The starting design is a nanobody, a single-domain antibody of 112 residues that meets its target through three loops, CDR1, CDR2 and CDR3. The target is an ABM domain-containing protein from Pseudonocardiaceae, and the chain shown may be only one domain of it. Every structure and every outcome here is computed, not measured, so each effect on binding is a prediction. Numbering runs sequentially along each chain.

Target sequence: MTTTETGVFRVLLEIDIGDTPPSDFFAAWDRMAATAGRAPGILAQSLNAHTRETGRYFVVSEWDTPEDFRAFSAGEAHEELAKALKALGRTVSMTGMRQVRTSPPADPEERP

Starting binder sequence: EVQLVESGGGLVQAGGSLRLSCVASGITIGGVPMAWYRQPPGNERDWVATIWGSDTDYADSVKGRFTVSRDNAKNTLYLQMNSLEPEDTATYYCWDQLDNIWGQGTLVTVSS

A model of the two together, with the target as the first chain:
Amino acid sequence: MTTTETGVFRVLLEIDIGDTPPSDFFAAWDRMAATAGRAPGILAQSLNAHTRETGRYFVVSEWDTPEDFRAFSAGEAHEELAKALKALGRTVSMTGMRQVRTSPPADPEERP
Amino acid sequence: EVQLVESGGGLVQAGGSLRLSCVASGITIGGVPMAWYRQPPGNERDWVATIWGSDTDYADSVKGRFTVSRDNAKNTLYLQMNSLEPEDTATYYCWDQLDNIWGQGTLVTVSS
Repeated sequence: MTTTETGVFRVLLEIDIGDTPPSDFFAAWDRMAATAGRAPGILAQSLNAHTRETGRYFVVSEWDTPEDFRAFSAGEAHEELAKALKALGRTVSMTGMRQVRTSPPADPEERP
Repeated sequence: EVQLVESGGGLVQAGGSLRLSCVASGITIGGVPMAWYRQPPGNERDWVATIWGSDTDYADSVKGRFTVSRDNAKNTLYLQMNSLEPEDTATYYCWDQLDNIWGQGTLVTVSS
């Protein structure tokens, strides 16, 4: 049995906050996340720090479709919140991705 | 079914102006990073300008002469090019960063 073609759409966003205090950036992201969490098609979102480089962050968001993300991103509420985030960090890149395969973790009894 | 179609290129004398359009279909461009690139004859594609929401950024060589803008109701990206120089001669492309979609390009030739 093969995976289906209806994979989750993901957006990977890389942000460099430079010398901005992380707590200010986290607060701005929390406000965006609260708004995004109500958007049609949202499935999950997370803010992730690079494991070694300070100031380097990655947002992963998961959506039913690319169109759901694009509709949210075009909205006025998103624009104001995005402006606040952009004042605190530089966007390095944004990449859309469609899930084509997934693998659940192995049963604990199958691992040593 | 997803397309970016540029138009508005042509022959213009140095010092003149042109406005390029990039009409998107099959995707909504209003909230995602969009860019203009250009490819001079026999050369690599060079970044010209980026727009993301209300944020814009420009290559040094065009700053002050070119303006990127977007009309969300028409799902259209624009590049206003003023004070054109022969060095601006190139095929101009619009780019949707989220899905890495390029248009076909529109040729701008600036004669001295």

In the modelled complex, the nanobody sits across target helices and strands, with R70, K86 and M94 as recurring points of contact. In CDR3, binder residue L98 lies in a largely greasy pocket lined by target F9, V11, F69 and M94, while binder D96 and D99 each form a salt bridge with target R70. In CDR2, binder W52 covers target K86, T91 and M94, and binder D55 pairs with K86. In CDR1, binder I27 and V32 rest against R70, and P33 touches M94.

## Candidate 1: D55T/D57W

Status of D55T/D57W: predicted affinity improves by a wide margin over the current lead, here the starting design. Both substitutions are in CDR2 and both are carried forward. D55 gives up its salt bridge with target K86, but T55 still packs against K86 and adds A82. D57 has no steady contact beforehand; W57 covers K86, R90 and T91, and its side chain hydrogen-bonds to the backbone of R90. Nearby, binder W52 shifts its contacts towards H78, A82 and V92. The likely reason is the large aromatic surface gained at 57, though the pair is not separated here.

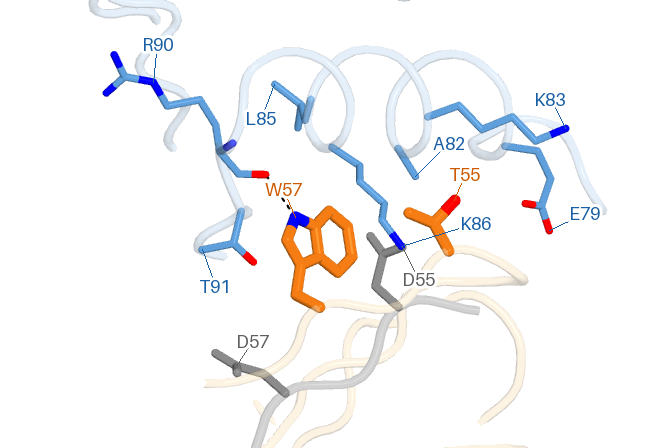
Close-up of D55T/D57W near target A82, K86, R90 and T91, with the old side chains gray, the new ones orange and the target's residues blue. Here and below, any dashes link polar atoms that lie close in one sampled model; a bond that most other predictions lack is treated as absent in the text.

## Candidate 2: P33Y/W52F

Relative to the current lead, P33Y/W52F makes the binder a much poorer predicted binder of the target. The lead is unchanged. Y33, in CDR1, keeps the contacts P33 has with target V92 and M94. In CDR2, W52 spans L13, H78, L81, A82, V92 and M94, whereas F52 reaches only H78, E79 and A82. Phenylalanine is smaller than tryptophan, so lost coverage at 52 probably matters, but the two substitutions cannot be judged separately.

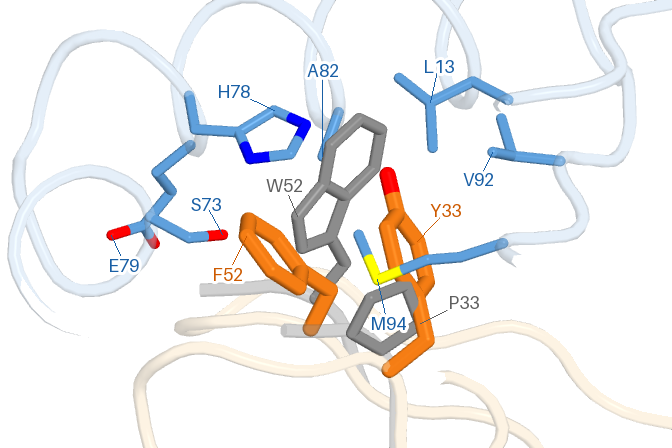
Close-up of P33Y/W52F near target L13, H78, A82, V92 and M94.

## Candidate 3: G30A

Carrying G30A, the binder is, in relation to the current lead, strongly impaired in predicted binding. It is not carried forward. G30, in CDR1, lies lightly against target S73 and A74; A30 has no steady contact. Its neighbours I27 and T28 both lose their hold on target R70, while new hydrogen bonds from G31 and W52 to S73 do not compensate. Even one added methyl group may be too much bulk for this stretch of CDR1.

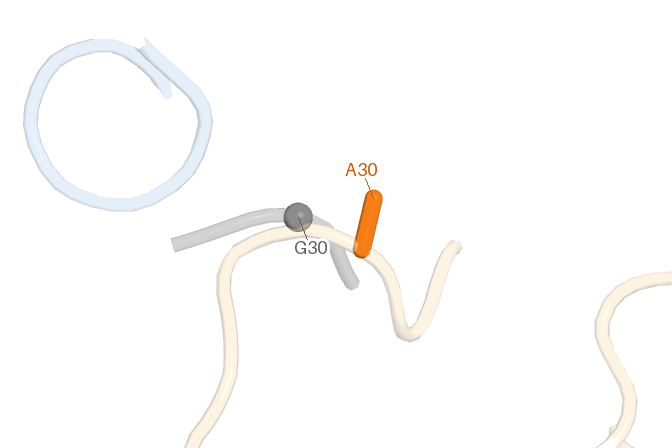
Close-up of G30A, where no target residue is close enough to be drawn.

## Candidate 4: V32M

Under V32M, the interface with the target is predicted to become weaker, and V32 stays in the lead. This CDR1 valine lies lightly against target F69, R70 and S73. The longer M32 packs more firmly on F69, but elsewhere T28 loses its backbone hydrogen bond to R70, and both W52 and Q97 lose contact with M94. The new contact seems not to repay those losses around it.

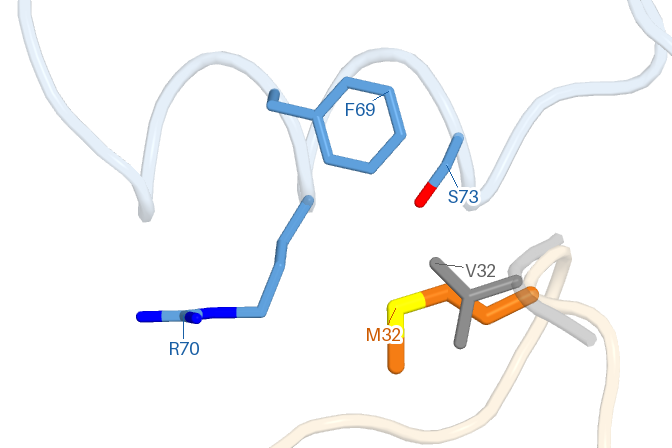
Close-up of V32M near target F69, R70 and S73.

## Candidate 5: I27H/L98I

I27H/L98I, computed against the current lead, comes out negative for binding. Neither substitution is kept. H27, in CDR1, still packs on target R70. I98, in CDR3, keeps its backbone pairing with G96 and most of the greasy pocket, losing only R70, while Q97 drops its contact with S93. These changes are small and explain the result only in part. One possibility is that the more polar histidine suits position 27 less well than isoleucine, but the pair leaves this open.

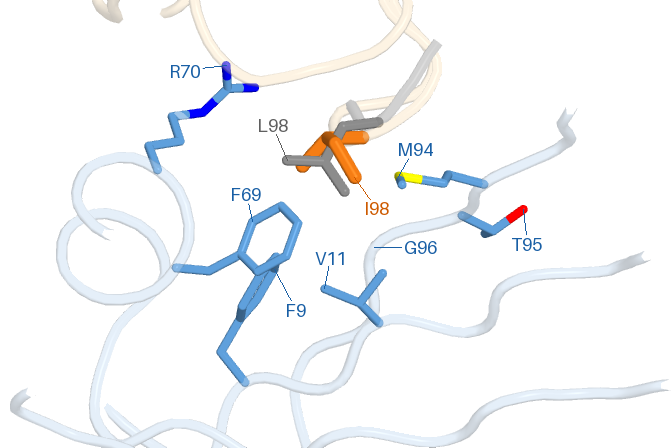
Close-up of L98I near target F9, V11, F69, R70, M94 and G96.

## Candidate 6: T56P

Status of T56P: predicted affinity is about the same as the current lead's. With no gain, T56 stays. This CDR2 residue meets target K86 through a backbone hydrogen bond, and P56 does the same. CDR1 rearranges: I27 and T28 lose their contacts with R70, while I29 gains a backbone hydrogen bond to it and V32 packs on F69. Because the contact at 56 does not depend on the side chain, a neutral result is plausible.

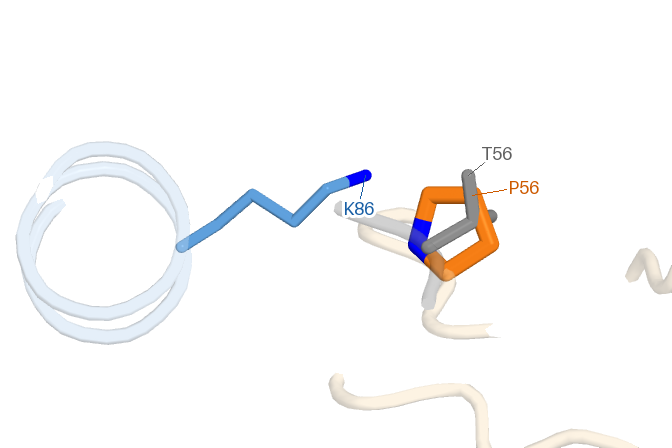
Close-up of T56P beside target K86.

## Candidate 7: G53L/T56Y

Relative to the current lead, G53L/T56Y makes the binder a poorer predicted binder of the target. The lead stands. Both positions are in CDR2. G53 only grazes target H78 and E79, whereas L53 packs on both. Y56 keeps the backbone hydrogen bond to K86. More contact does not help here, perhaps because a greasy leucine is a poor match for polar and charged neighbours, though T56Y may contribute too.

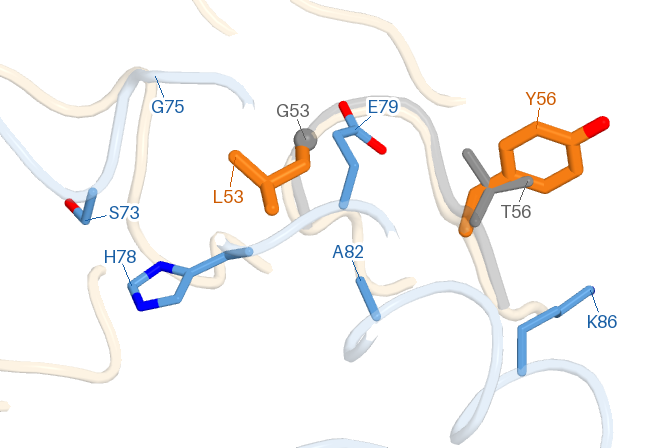
Close-up of G53L/T56Y near target H78, E79 and K86.

## Candidate 8: T55S/W57D

Carrying T55S/W57D, the binder is, in relation to the current lead, strongly impaired in predicted binding. T55 and W57 remain in place. S55 barely reaches target K86 and loses A82. D57, the residue found there in the starting design, again has no steady contact, so the packing on K86, R90 and T91 disappears along with the hydrogen bond to R90. W52 also gives up H78, A82 and V92. Losing the broad aromatic side chain at 57 is the likeliest cause, with an uncertain share from T55S.

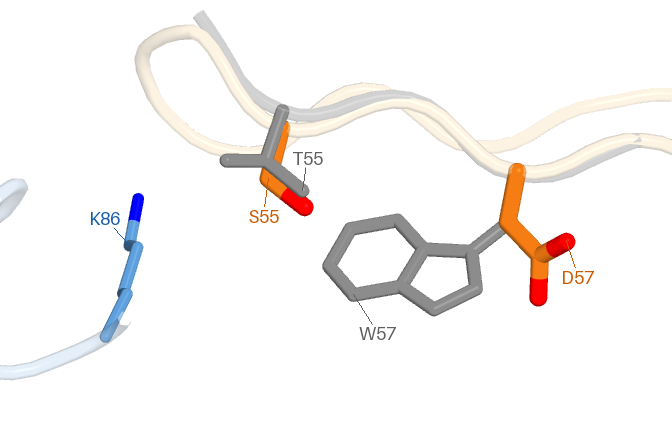
Close-up of T55S/W57D beside target K86, with the old binder laid onto the new pose.

## Candidate 9: P33L

Under P33L, the interface with the target is predicted to become stronger. The substitution is carried forward. P33, in CDR1, packs on target V92 and M94; L33 keeps both and adds S93. Q97 loses its packing on M94, evidently a tolerable cost. Leucine's larger greasy side chain probably fills this spot more fully than proline does.

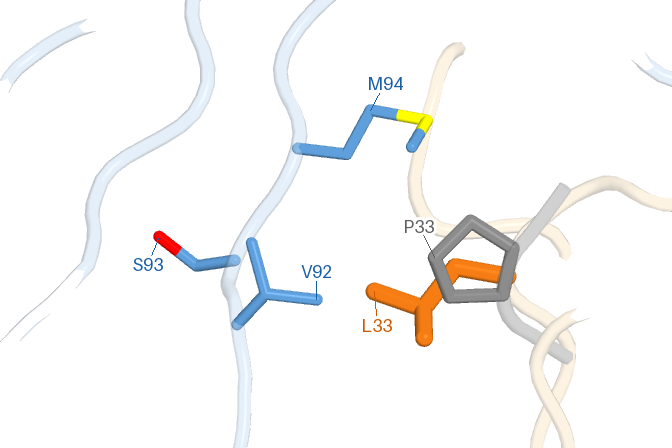
Close-up of P33L near target V92, S93 and M94.

## Candidate 10: I27V/L33P

I27V/L33P, computed against the current lead, comes out negative for binding, and I27 and L33 are retained. V27 packs on target R70, which I27 only grazes in this lead. P33, the starting residue, returns to touching V92 and M94 without S93. The smaller proline surface offers a reason that agrees with the previous candidate, although I27V could also play a part.

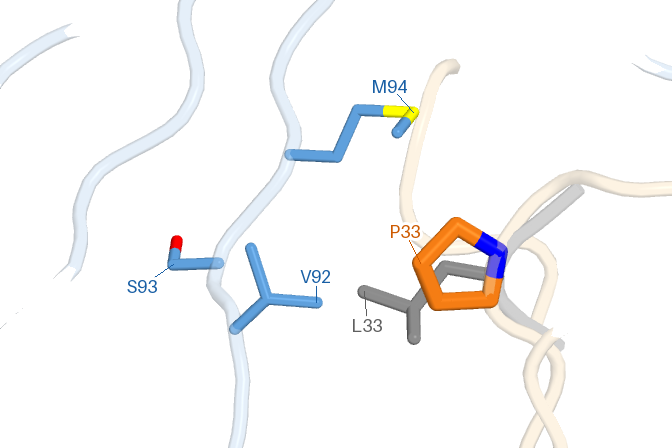
Close-up of L33P near target V92, S93 and M94.

## Candidate 11: G31K/T55A

Status of G31K/T55A: predicted affinity is greatly diminished versus the current lead, which does not change. In the lead, CDR1 residue G31 lies lightly against target S73, A74 and H78, and CDR2 residue T55 packs on A82 and K86. The model settles on no reliable placement for this candidate, so its new contacts cannot be read. A long, charged lysine in place of glycine is a plausible source of trouble, but the contribution of T55A is unknown.

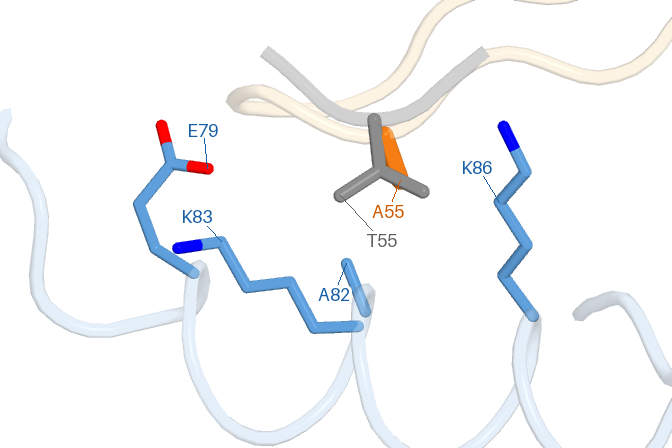
Close-up of T55A near target A82 and K86, with the variant laid onto the earlier design's pose.

## Candidate 12: G30A/D99T

Relative to the current lead, G30A/D99T makes the binder a much poorer predicted binder of the target. Neither substitution is kept. G30 lies close to target R70, S73 and A74, and D99, in CDR3, forms a salt bridge with R70. Again the modelled placement is too uncertain to show what replaces these contacts. Threonine carries no charge to pair with R70, which may hurt, but G30A is also strongly unfavorable alone in the earlier lead.

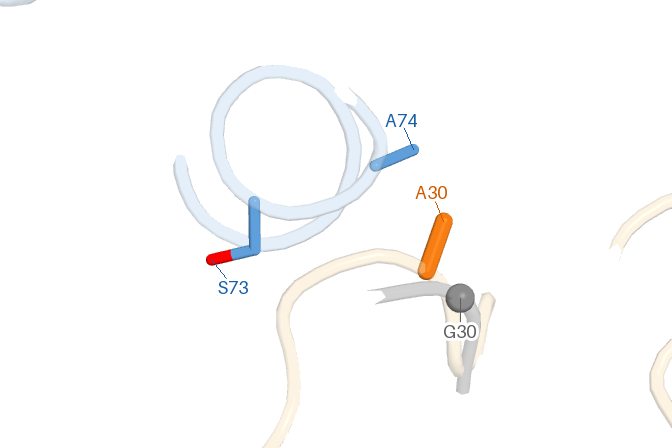
Close-up of G30A near target S73 and A74, with the variant laid onto the earlier design's pose.

## Candidate 13: G53D/D96F

Carrying G53D/D96F, the binder is, in relation to the current lead, strongly impaired in predicted binding. G53 and D96 stay. G53 grazes target H78 and E79 from CDR2, and D96 forms a salt bridge with R70 from CDR3. With no dependable pose, the new contacts remain unknown. Charge offers a common explanation: D53 would put a negative group near E79, while F96 removes one that pairs with R70. Their shares cannot be divided.

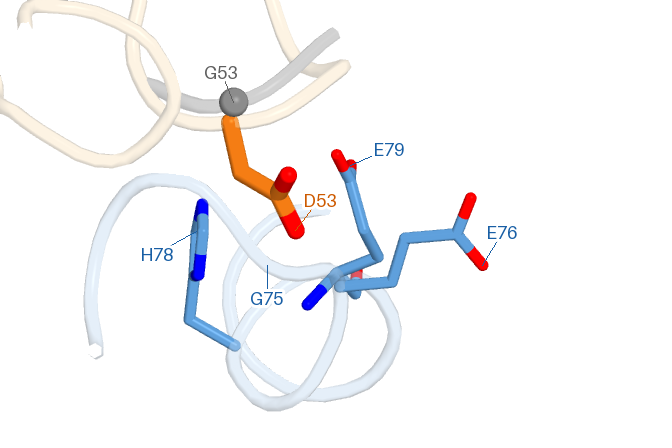
Close-up of G53D near target E76, H78 and E79, with the variant laid onto the earlier design's pose.

## Candidate 14: V32M/G53S

Under V32M/G53S, the interface with the target is predicted to become stronger, and both substitutions join the lead. V32 packs on target F69; M32 covers F69, R70 and S73. G53 has only slight contact with H78 and E79, whereas S53 hydrogen-bonds to E76 and packs on E79. W52 also gains a hydrogen bond to H78. A small polar serine plausibly suits this charged patch. V32M alone is unfavorable in an earlier lead that has P33, so its effect may depend on its surroundings, and the gain belongs to the pair.

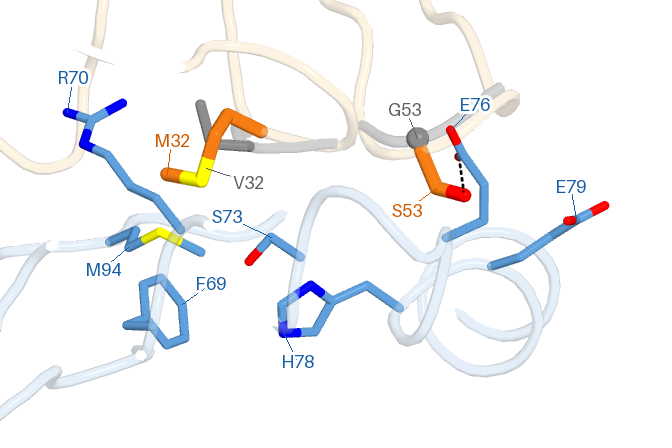
Close-up of V32M/G53S near target F69, R70, S73, E76 and E79.

## Candidate 15: Q97M

Q97M, computed against the current lead, comes out negative for binding, so Q97 remains. This CDR3 glutamine packs on target S93 and M94, and its side chain hydrogen-bonds to the backbone of M94. M97 keeps the packing but not the hydrogen bond. L98 also loses R70, while S53 gains a hydrogen bond to the backbone of E79. The loss of glutamine's polar group is the simplest explanation.

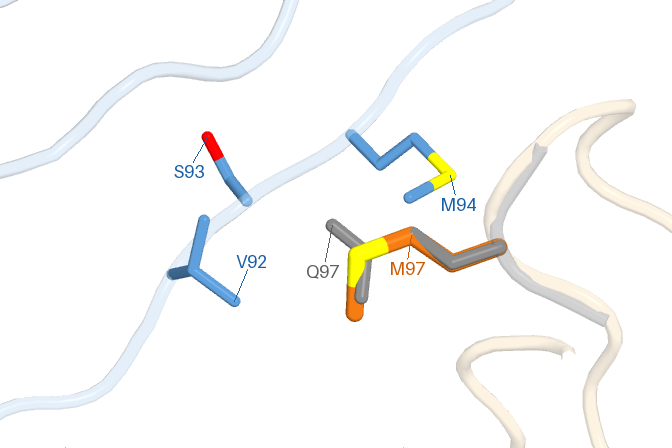
Close-up of Q97M near target V92, S93 and M94.

## Candidate 16: D96E

Status of D96E: predicted affinity is roughly retained from the current lead. D96 stays, as there is no clear gain. E96 preserves the salt bridge with target R70, although M32 loses S73 and L98 loses R70. Keeping the negative charge probably accounts for the similar result.

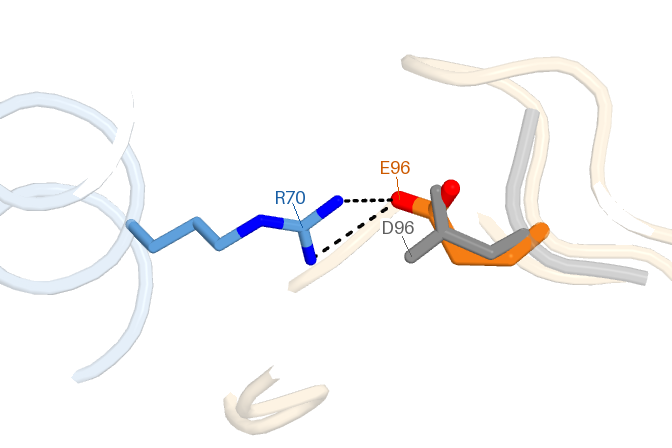
Close-up of D96E beside target R70.

## Candidate 17: D96Y

Relative to the current lead, D96Y makes the binder a much poorer predicted binder of the target, and D96 is kept. Y96 has no steady contact, so the salt bridge with target R70 is gone. I27 and T28 also lose R70, and G30 loses its backbone pairing with A74. Tyrosine cannot supply the negative charge that R70 appears to need.

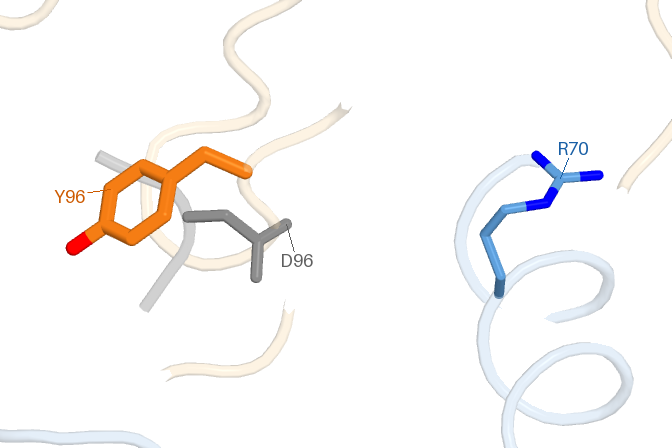
Close-up of D96Y beside target R70.

## The final design

The best design overall is the lead from V32M/G53S, which also carries D55T, D57W and P33L. It is predicted to bind far better than the starting design, and its modelled interface is confident.

Final binder sequence: EVQLVESGGGLVQAGGSLRLSCVASGITIGGMLMAWYRQPPGNERDWVATIWSSTTWYADSVKGRFTVSRDNAKNTLYLQMNSLEPEDTATYYCWDQLDNIWGQGTLVTVSS

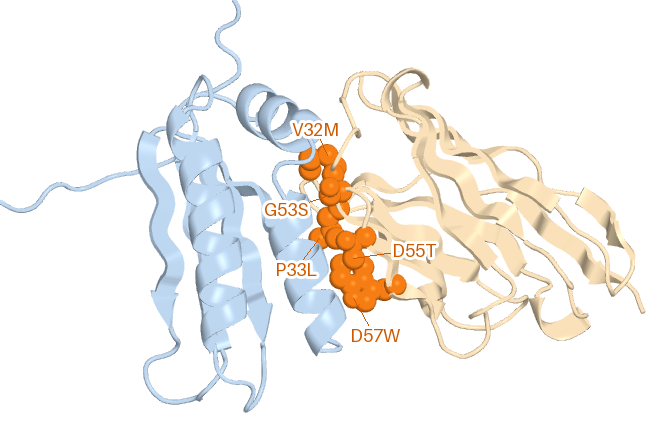
The whole final complex, with the target pale blue, the binder pale orange and the side chains that differ from the start shown as orange spheres.

## What this target wants from a binder

The predictions favor a negative charge at binder position 96, facing target R70. Aspartate and glutamate serve about equally, while tyrosine is strongly unfavorable. D99 pairs with the same arginine and is best kept, though its only replacement is tested alongside G30A.

They also favor broad aromatic side chains in CDR2. W52 reaches from target L13 to M94, and W57 covers K86 and T91; replacing either coincides with a large loss, though always in a pair. Threonine at 55 accompanies these gains without being tested alone. Position 56 tolerates proline, consistent with its backbone contact.

Beside target E76 and E79, position 53 appears to suit a small polar serine; leucine and aspartate both appear in weaker candidates, again in pairs. At 33, leucine is favored over proline against V92, S93 and M94. At 97, glutamine is favored over methionine, whose side chain cannot replace its hydrogen bond to M94. L98 fills the greasy pocket and merits keeping, though the case against isoleucine is not isolated. Methionine at 32 is helpful only in the company of later changes.

Finally, the predictions advise against adding bulk at G30, and caution against it at G31, where the evidence comes from a single pair.